# Minibinder design against an Arabidopsis methyltransferase-like protein

The target surface covered here runs from a strand and loop, across a helix with exposed hydrophobic and charged side chains, to a neighbouring polar turn. It belongs to an Arabidopsis methyltransferase-like protein, and the binder is a helical miniprotein of 74 residues. All structures and changes in binding come from computation, not experiment.

Target sequence: MLNHSGGSESKHCIGGVDFVTLIFTLSAVPKERMPRAIKECFAVLKPGGLLLFRDYGLYDMTMLRFEPEKRVGFREYVRSDGTLSYFFCLDTARKLFTDAGFIEVELEYCCVKAVNRRKGKDMYRVWVHGKFQKPFYN

Starting binder: SEESDDLDDVLEQVNYFMQEAGFFSVDIQLAAVDNFLKKLARMIKKLKSKKNRKKAMKVYRKLVKYRKKLKKKQ

Co-folded model of the target and the binder:
């Protein structure tokens, strides 16, 4: 039976964990290192365990503010302060997690409205929301 | 303001990453921490608000300490 525990679990549980979250975390990892980071998550999960994924999606309000000339790579943009930002599409997220061995349970865009902002307009955020399962082998 | 929103986005991402960092190898953690340090250093140079600069510096110093701890594990 899967044991659902929310949030950051301090769990080096014997035999792996039931649940791992990647919430606005994977986009912090350099793109070339993302496959390995996901494999590390796969390794700590029990068979049948779940990975919950949420991160910045294509057409997020912050991505839409970048001028086209600030683009420096596939889905990478230079912010006005010179830093890089990464935004996921569903196909990219699907490939990353299934290449690591996960089964896709849920994968969709989630549009979130930032109602506490008073910049004359509402701000719309687009996130990718995913649920991936480590296979039940044996 | 845009400056505050941009900073808050980066600081929130740092917070989320640090909550899960222990699952990753030292190499992955260092790569992400170095990305955050680069982002914060550049932002700190350009931040106009003293309040925002102080907030960014606090997290920057926390990451520097964490980076040193990671380097000892290599």
């Amino acid at each position: 039976m899967l044991n659902h525990s929310g949030g950051s679990e301090s769990k080096h549980c014997i035999g792996g964990v039931d649940f791992v979250t990647l919430i606005f975390t994977l986009s912090a990892v350099p793109k070339e290192r993302m496959p390995r980071a996901i494999k590390e998550c796969f390794a700590v999960l029990k068979p049948g365990g779940l990975l919950l994924f949420r991160d910045y999606g294509l057409y997020d309000m912050t991505m839409l503010r970048f001028e086209p000339e600030k683009r420096v790579g596939f889905r990478e943009y230079v912010r006005s302060d010179g830093t890089l930002s990464y935004f996921f599409c569903l196909d990219t997220a699907r490939k990353l997690f299934t290449d690591a061995g996960f089964i896709e349970v849920e994968l969709e865009y989630c549009c979130v409205k930032a109602v506490n902002r008073r910049k004359g307009k509402d701000m719309y955020r687009v996130w990718v929301h995913g649920k991936f399962q480590k296979p039940f082998y044996n | 303001s845009e400056e505050s929103d941009d900073l808050d986005d980066v600081l929130e991402q740092v917070n989320y990453f640090m909550q899960e960092a222990g699952f990753f190898s030292v190499d992955i953690q260092l790569a992400a921490v170095d990305n955050f340090l680069k982002k914060l250093a550049r932002m700190i140079k350009k931040l106009k608000s003293k309040k925002n600069r102080k907030k960014a510096m606090k997290v920057y110093r926390k990451l520097v300490k964490y980076r040193k701890k990671l380097k000892k594990k290599q």

Each mutant is built on and compared with the template, the best design up to that point. Mutations are always in the binder.

## The first two helices and their connecting loop

The mutant combining E20T, N35F and K39I scores level with the template, which is kept. Binder position 20 loses its hydrogen bonds to target T21 and T25, and position 39 leaves target T83. The binder docks differently, with its new F35 against target M63, L64 and Y77, so the tie says little about any one mutation.

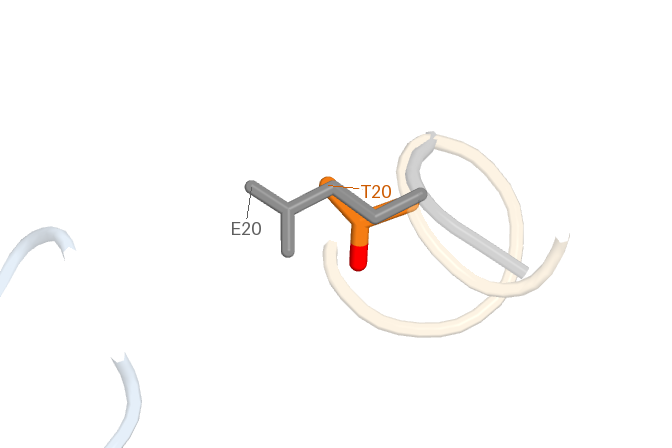
E20T with the old binder overlaid on the new pose, old side chain gray and new orange; target residues, blue elsewhere, are too distant to draw. Dashes in these pictures mark polar contacts in a single prediction; the text counts only contacts that most of the models share.

A31D, in the second helix, is predicted to bind better. Like alanine, aspartate rests against target P30, but it also forms a salt bridge with target R33. Adding a charge pair while keeping the existing contact probably accounts for the gain. D31 joins the template.

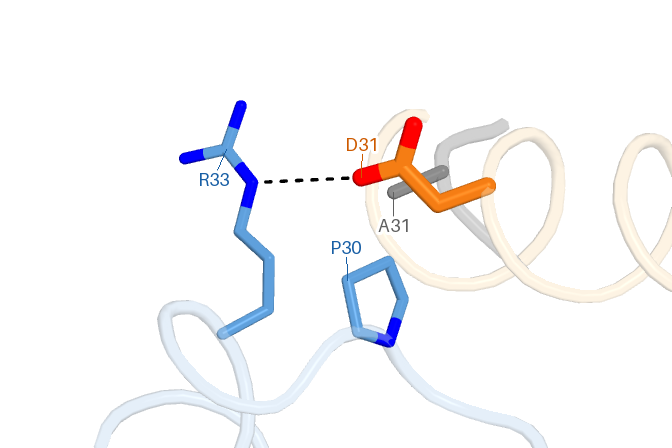
A31D beside target P30 and R33.

D9L, in the first helix, scores below the template. Leucine gives up a salt bridge with target R125 to lie against target Y56, and binder Q13 shifts from target F24 toward Y56. The new hydrophobic contact apparently does not repay these losses.

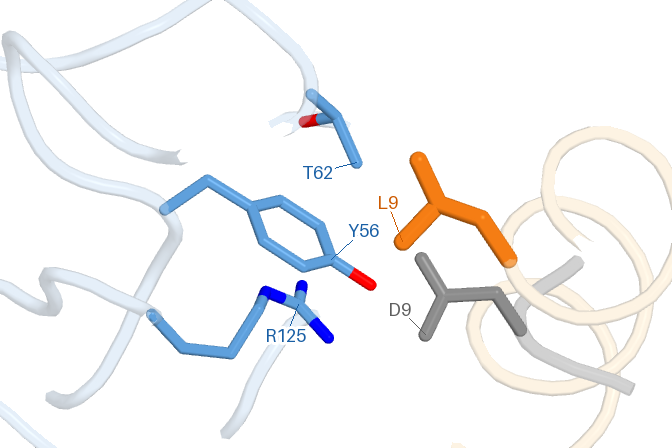
D9L with target Y56, T62 and R125.

In the connecting loop, F24Y is predicted to diminish binding. The binder's phenylalanine nestles among target L22, A37, E40 and C41. Tyrosine instead hydrogen-bonds to target T25 and the backbone of T21 and I23, and the binder shifts. Its hydroxyl seems to draw the ring out of a largely nonpolar pocket toward polar partners.

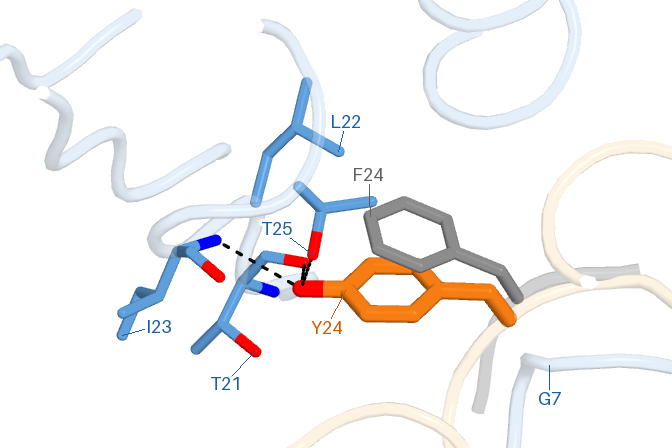
F24Y near target T21, L22, I23 and T25, with the old binder overlaid on the new pose.

Together, D6E, Q13V and N35M are predicted to destabilize the complex severely. In the template, binder D6 pairs with target R65, Q13 hydrogen-bonds to target S27 and the F24 backbone, and N35 to the target A28 backbone. The mutant cannot be placed reliably, so the share of each mutation is unknown.

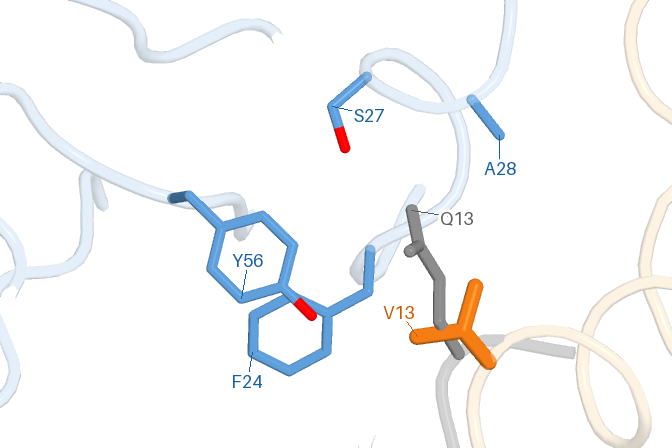
Q13V overlaid on the earlier pose, near target F24, S27, A28 and Y56.

Alone, D6E is predicted to bind worse. The salt bridge with target R65 fades to a glancing contact, although binder D27 gains one with target R33. Glutamate keeps the charge, so its extra length probably misplaces the carboxylate.

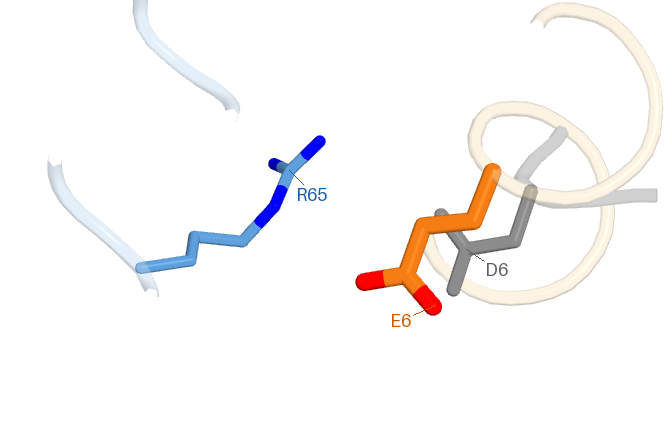
D6E and target R65.

## Contacts from target A28 to L84

N35Y is predicted to stabilize the complex. Asparagine hydrogen-bonds to the backbone of target A28, whereas tyrosine lies against A28 and reaches the backbone of target L84 with a hydrogen bond. A ring with a polar tip appears well suited to spanning these two stretches of the target. Y35 is carried forward alongside D31.

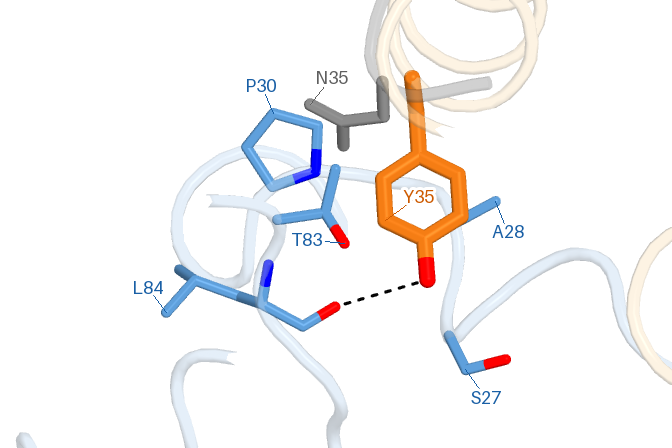
N35Y among target S27, A28, P30, T83 and L84.

The reversion D31A scores far below the template, with no dependable docking. Alanine cannot form the salt bridge to target R33, which supports the importance of that pair. The size of the drop is unexplained, since the starting binder docks with alanine here.

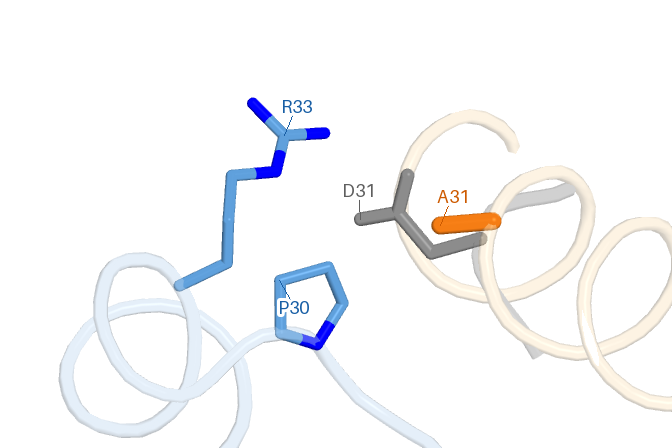
D31A overlaid on the earlier pose, beside target P30 and R33.

## The target's hydrophobic pocket and its rim

The mutant carrying E2D, D9E and F24Y is predicted to bind much worse. In the template, binder E2 and D9 pair with target R65 and R125, while binder F24 fills the pocket. The mutant's placement is too uncertain to read. F24Y is unfavorable alone and may contribute, but the acid swaps are not tested separately.

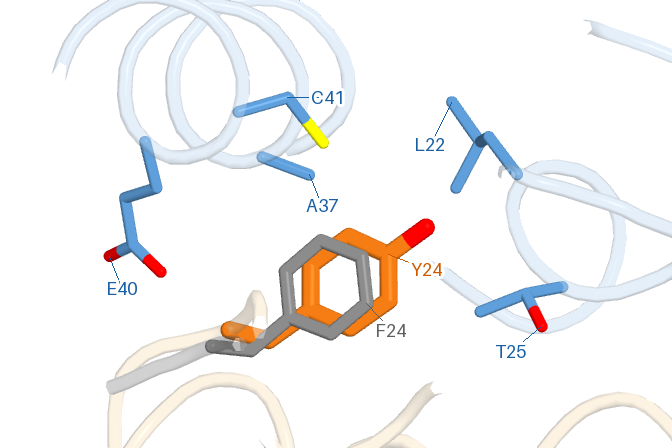
F24Y overlaid on the earlier pose, among target L22, T25, A37, E40 and C41.

With Q13M, F17M and I28T, predicted binding is essentially unchanged, and the template stays. Binder M13 keeps glutamine's contacts with target F24 and Y56, while M17 only grazes target T25, which phenylalanine covered. Binder T28 still touches target A37 and adds hydrogen bonds to R36 and E40, but binder S25 and D27 lose their bonds to R36. Gains and losses may simply cancel.

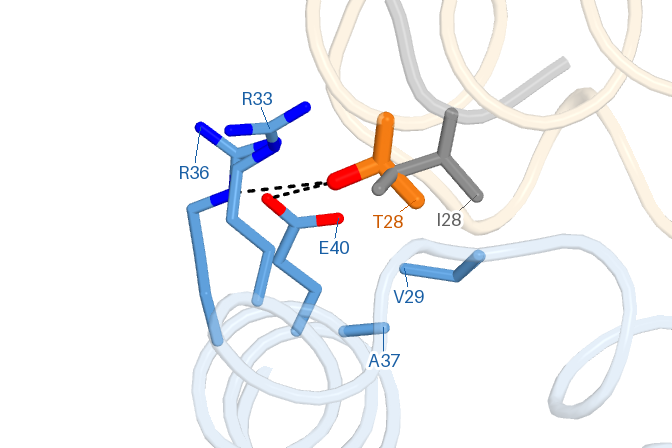
I28T with target V29, R33, R36, A37 and E40.

## Target loops facing the binder helices

Y35E is predicted to diminish binding sharply, and no reliable pose emerges. Glutamate lacks the ring that covers target A28 and carries a hydroxyl to the L84 backbone. Because the smaller, neutral asparagine is tolerated, placing a negative charge here is probably part of the cost.

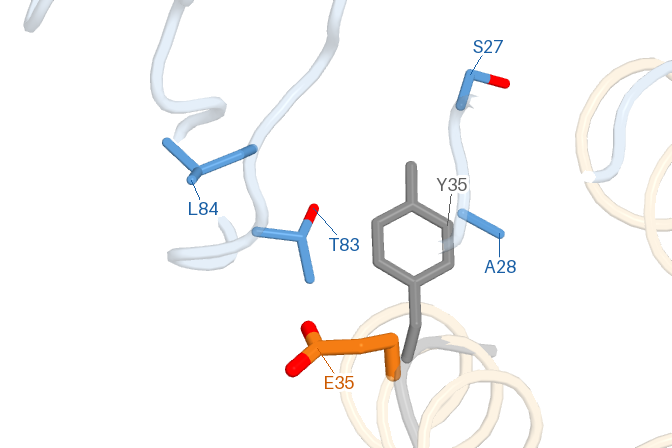
Y35E overlaid on the earlier pose, near target S27, A28, T83 and L84.

Y16V, F17N and K62I together score far below the template. Binder V16 retains target I23 but loses target F24, and N17 replaces a ring contact on target T25 with a hydrogen bond. Position 62, in the third helix, has no lasting target contact before or after. Removing neighbouring aromatics is the likeliest cause, though no mutation is isolated.

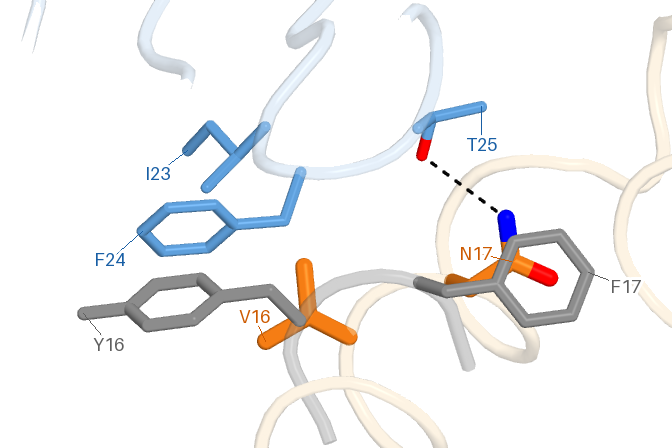
Y16V and F17N facing target I23, F24 and T25.

The combination of E2D, Q13R and A32I is predicted to boost binding. Binder position 2 moves from target R65 to a salt bridge with K119 and a hydrogen bond with N116. R13 keeps contact with target F24 and Y56 and adds hydrogen bonds to S27 and the F24 backbone. I32 meets target V29, where alanine only brushed A28. Binder Y16 also gains hydrogen bonds to target T21, while D6 and D9 lose their salt bridges. Credit cannot be divided, and all three mutations enter the template.

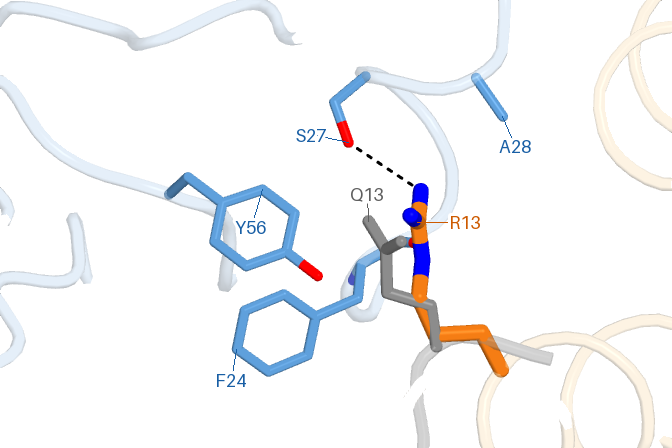
Q13R with target F24, S27, A28 and Y56.

A mutant with D9Q, R13Y and E20Y is predicted to bind worse. Binder Y13 still touches target F24 but lacks arginine's hydrogen bonds and its contact with Y56. Position 9 has no persistent partner either way, and binder Y20 settles against target E9. Binder D2 and F24 also lose target K119 and L22, respectively, so the cost may be spread across the interface.

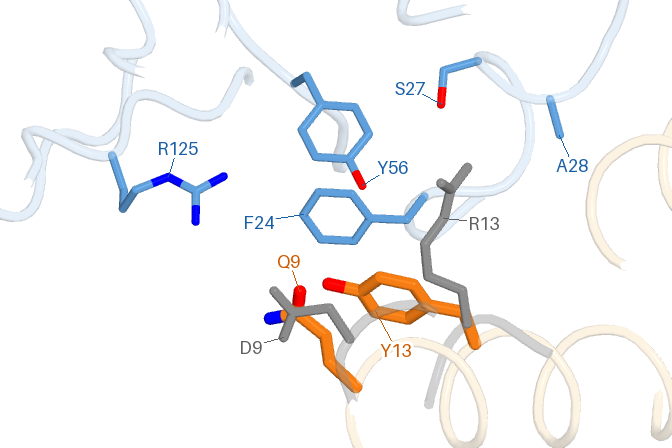
R13Y and D9Q with target F24, S27, A28, Y56 and R125.

## The binder loop and the target helix

S25Y scores far below the template. The binder's serine hydrogen-bonds to target R36 and E40. Tyrosine keeps the backbone bond to E40 and leans on that residue, but loses the side-chain bonds. The binder shifts, separating its D2 from target K119 and breaking the hydrogen bonds between its Y16 and target T21. The ring is probably too bulky for this spot.

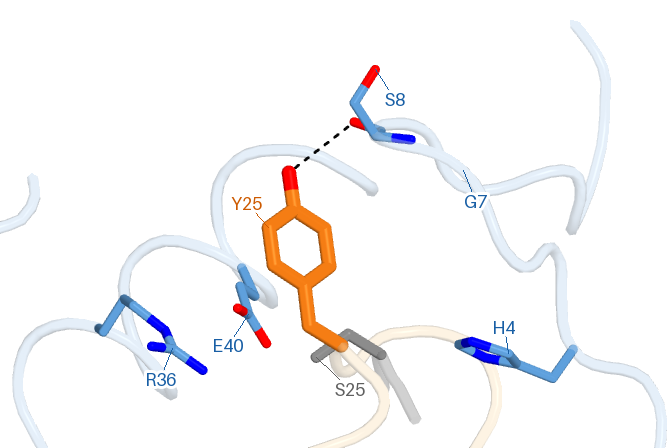
S25Y with target H4, G7, S8, R36 and E40.

Combining G22E, D31E and I32A is predicted to destabilize the complex greatly, leaving its geometry uncertain. Binder G22 has no regular target partner, but glycine may permit the loop's turn. E31 lengthens the acid paired with target R33, and A32 removes the bulk that meets target V29. Any of these could contribute.

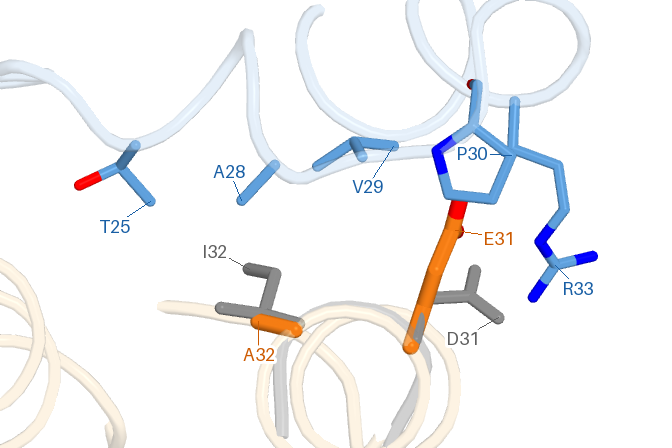
D31E and I32A overlaid on the earlier pose, near target T25, A28, V29, P30 and R33.

## What the target wants

The best design carries E2D, Q13R, A31D, A32I and N35Y. It scores far above the starting binder, and its interface is modelled with confidence.

Final binder: SDESDDLDDVLERVNYFMQEAGFFSVDIQLDIVDYFLKKLARMIKKLKSKKNRKKAMKVYRKLVKYRKKLKKKQ

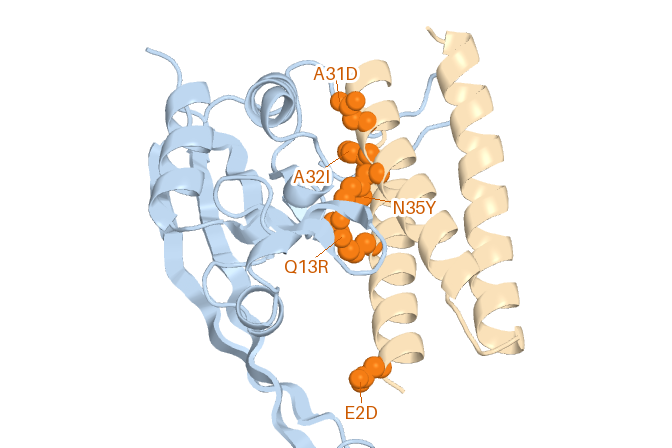
The final complex, target pale blue and binder pale orange, with side chains that differ from the start as orange spheres.

The predictions favor phenylalanine at binder position 24, in the pocket of target L22, A37 and C41, followed by a small hydrogen-bonding serine at 25 for target R36 and E40. On the second helix, single mutations support aspartate at 31 for target R33 and tyrosine at 35 between target A28 and L84.

Evidence from combined mutations favors a long, flexible side chain at binder 13, best represented by arginine, along with aromatics at 16 and 17, aspartate at 2 and isoleucine at 32. Binder F23 against target V44, D27 paired with target R36, and K39, R42 and K46 along target S80 to T83 complete the modelled interface.

The predictions disfavor a hydroxyl on the binder's ring at 24, bulk at 25, loss of the acid at 31 and a negative charge at 35. They also argue against lengthening D6 or making D9 hydrophobic while those residues pair with target arginines.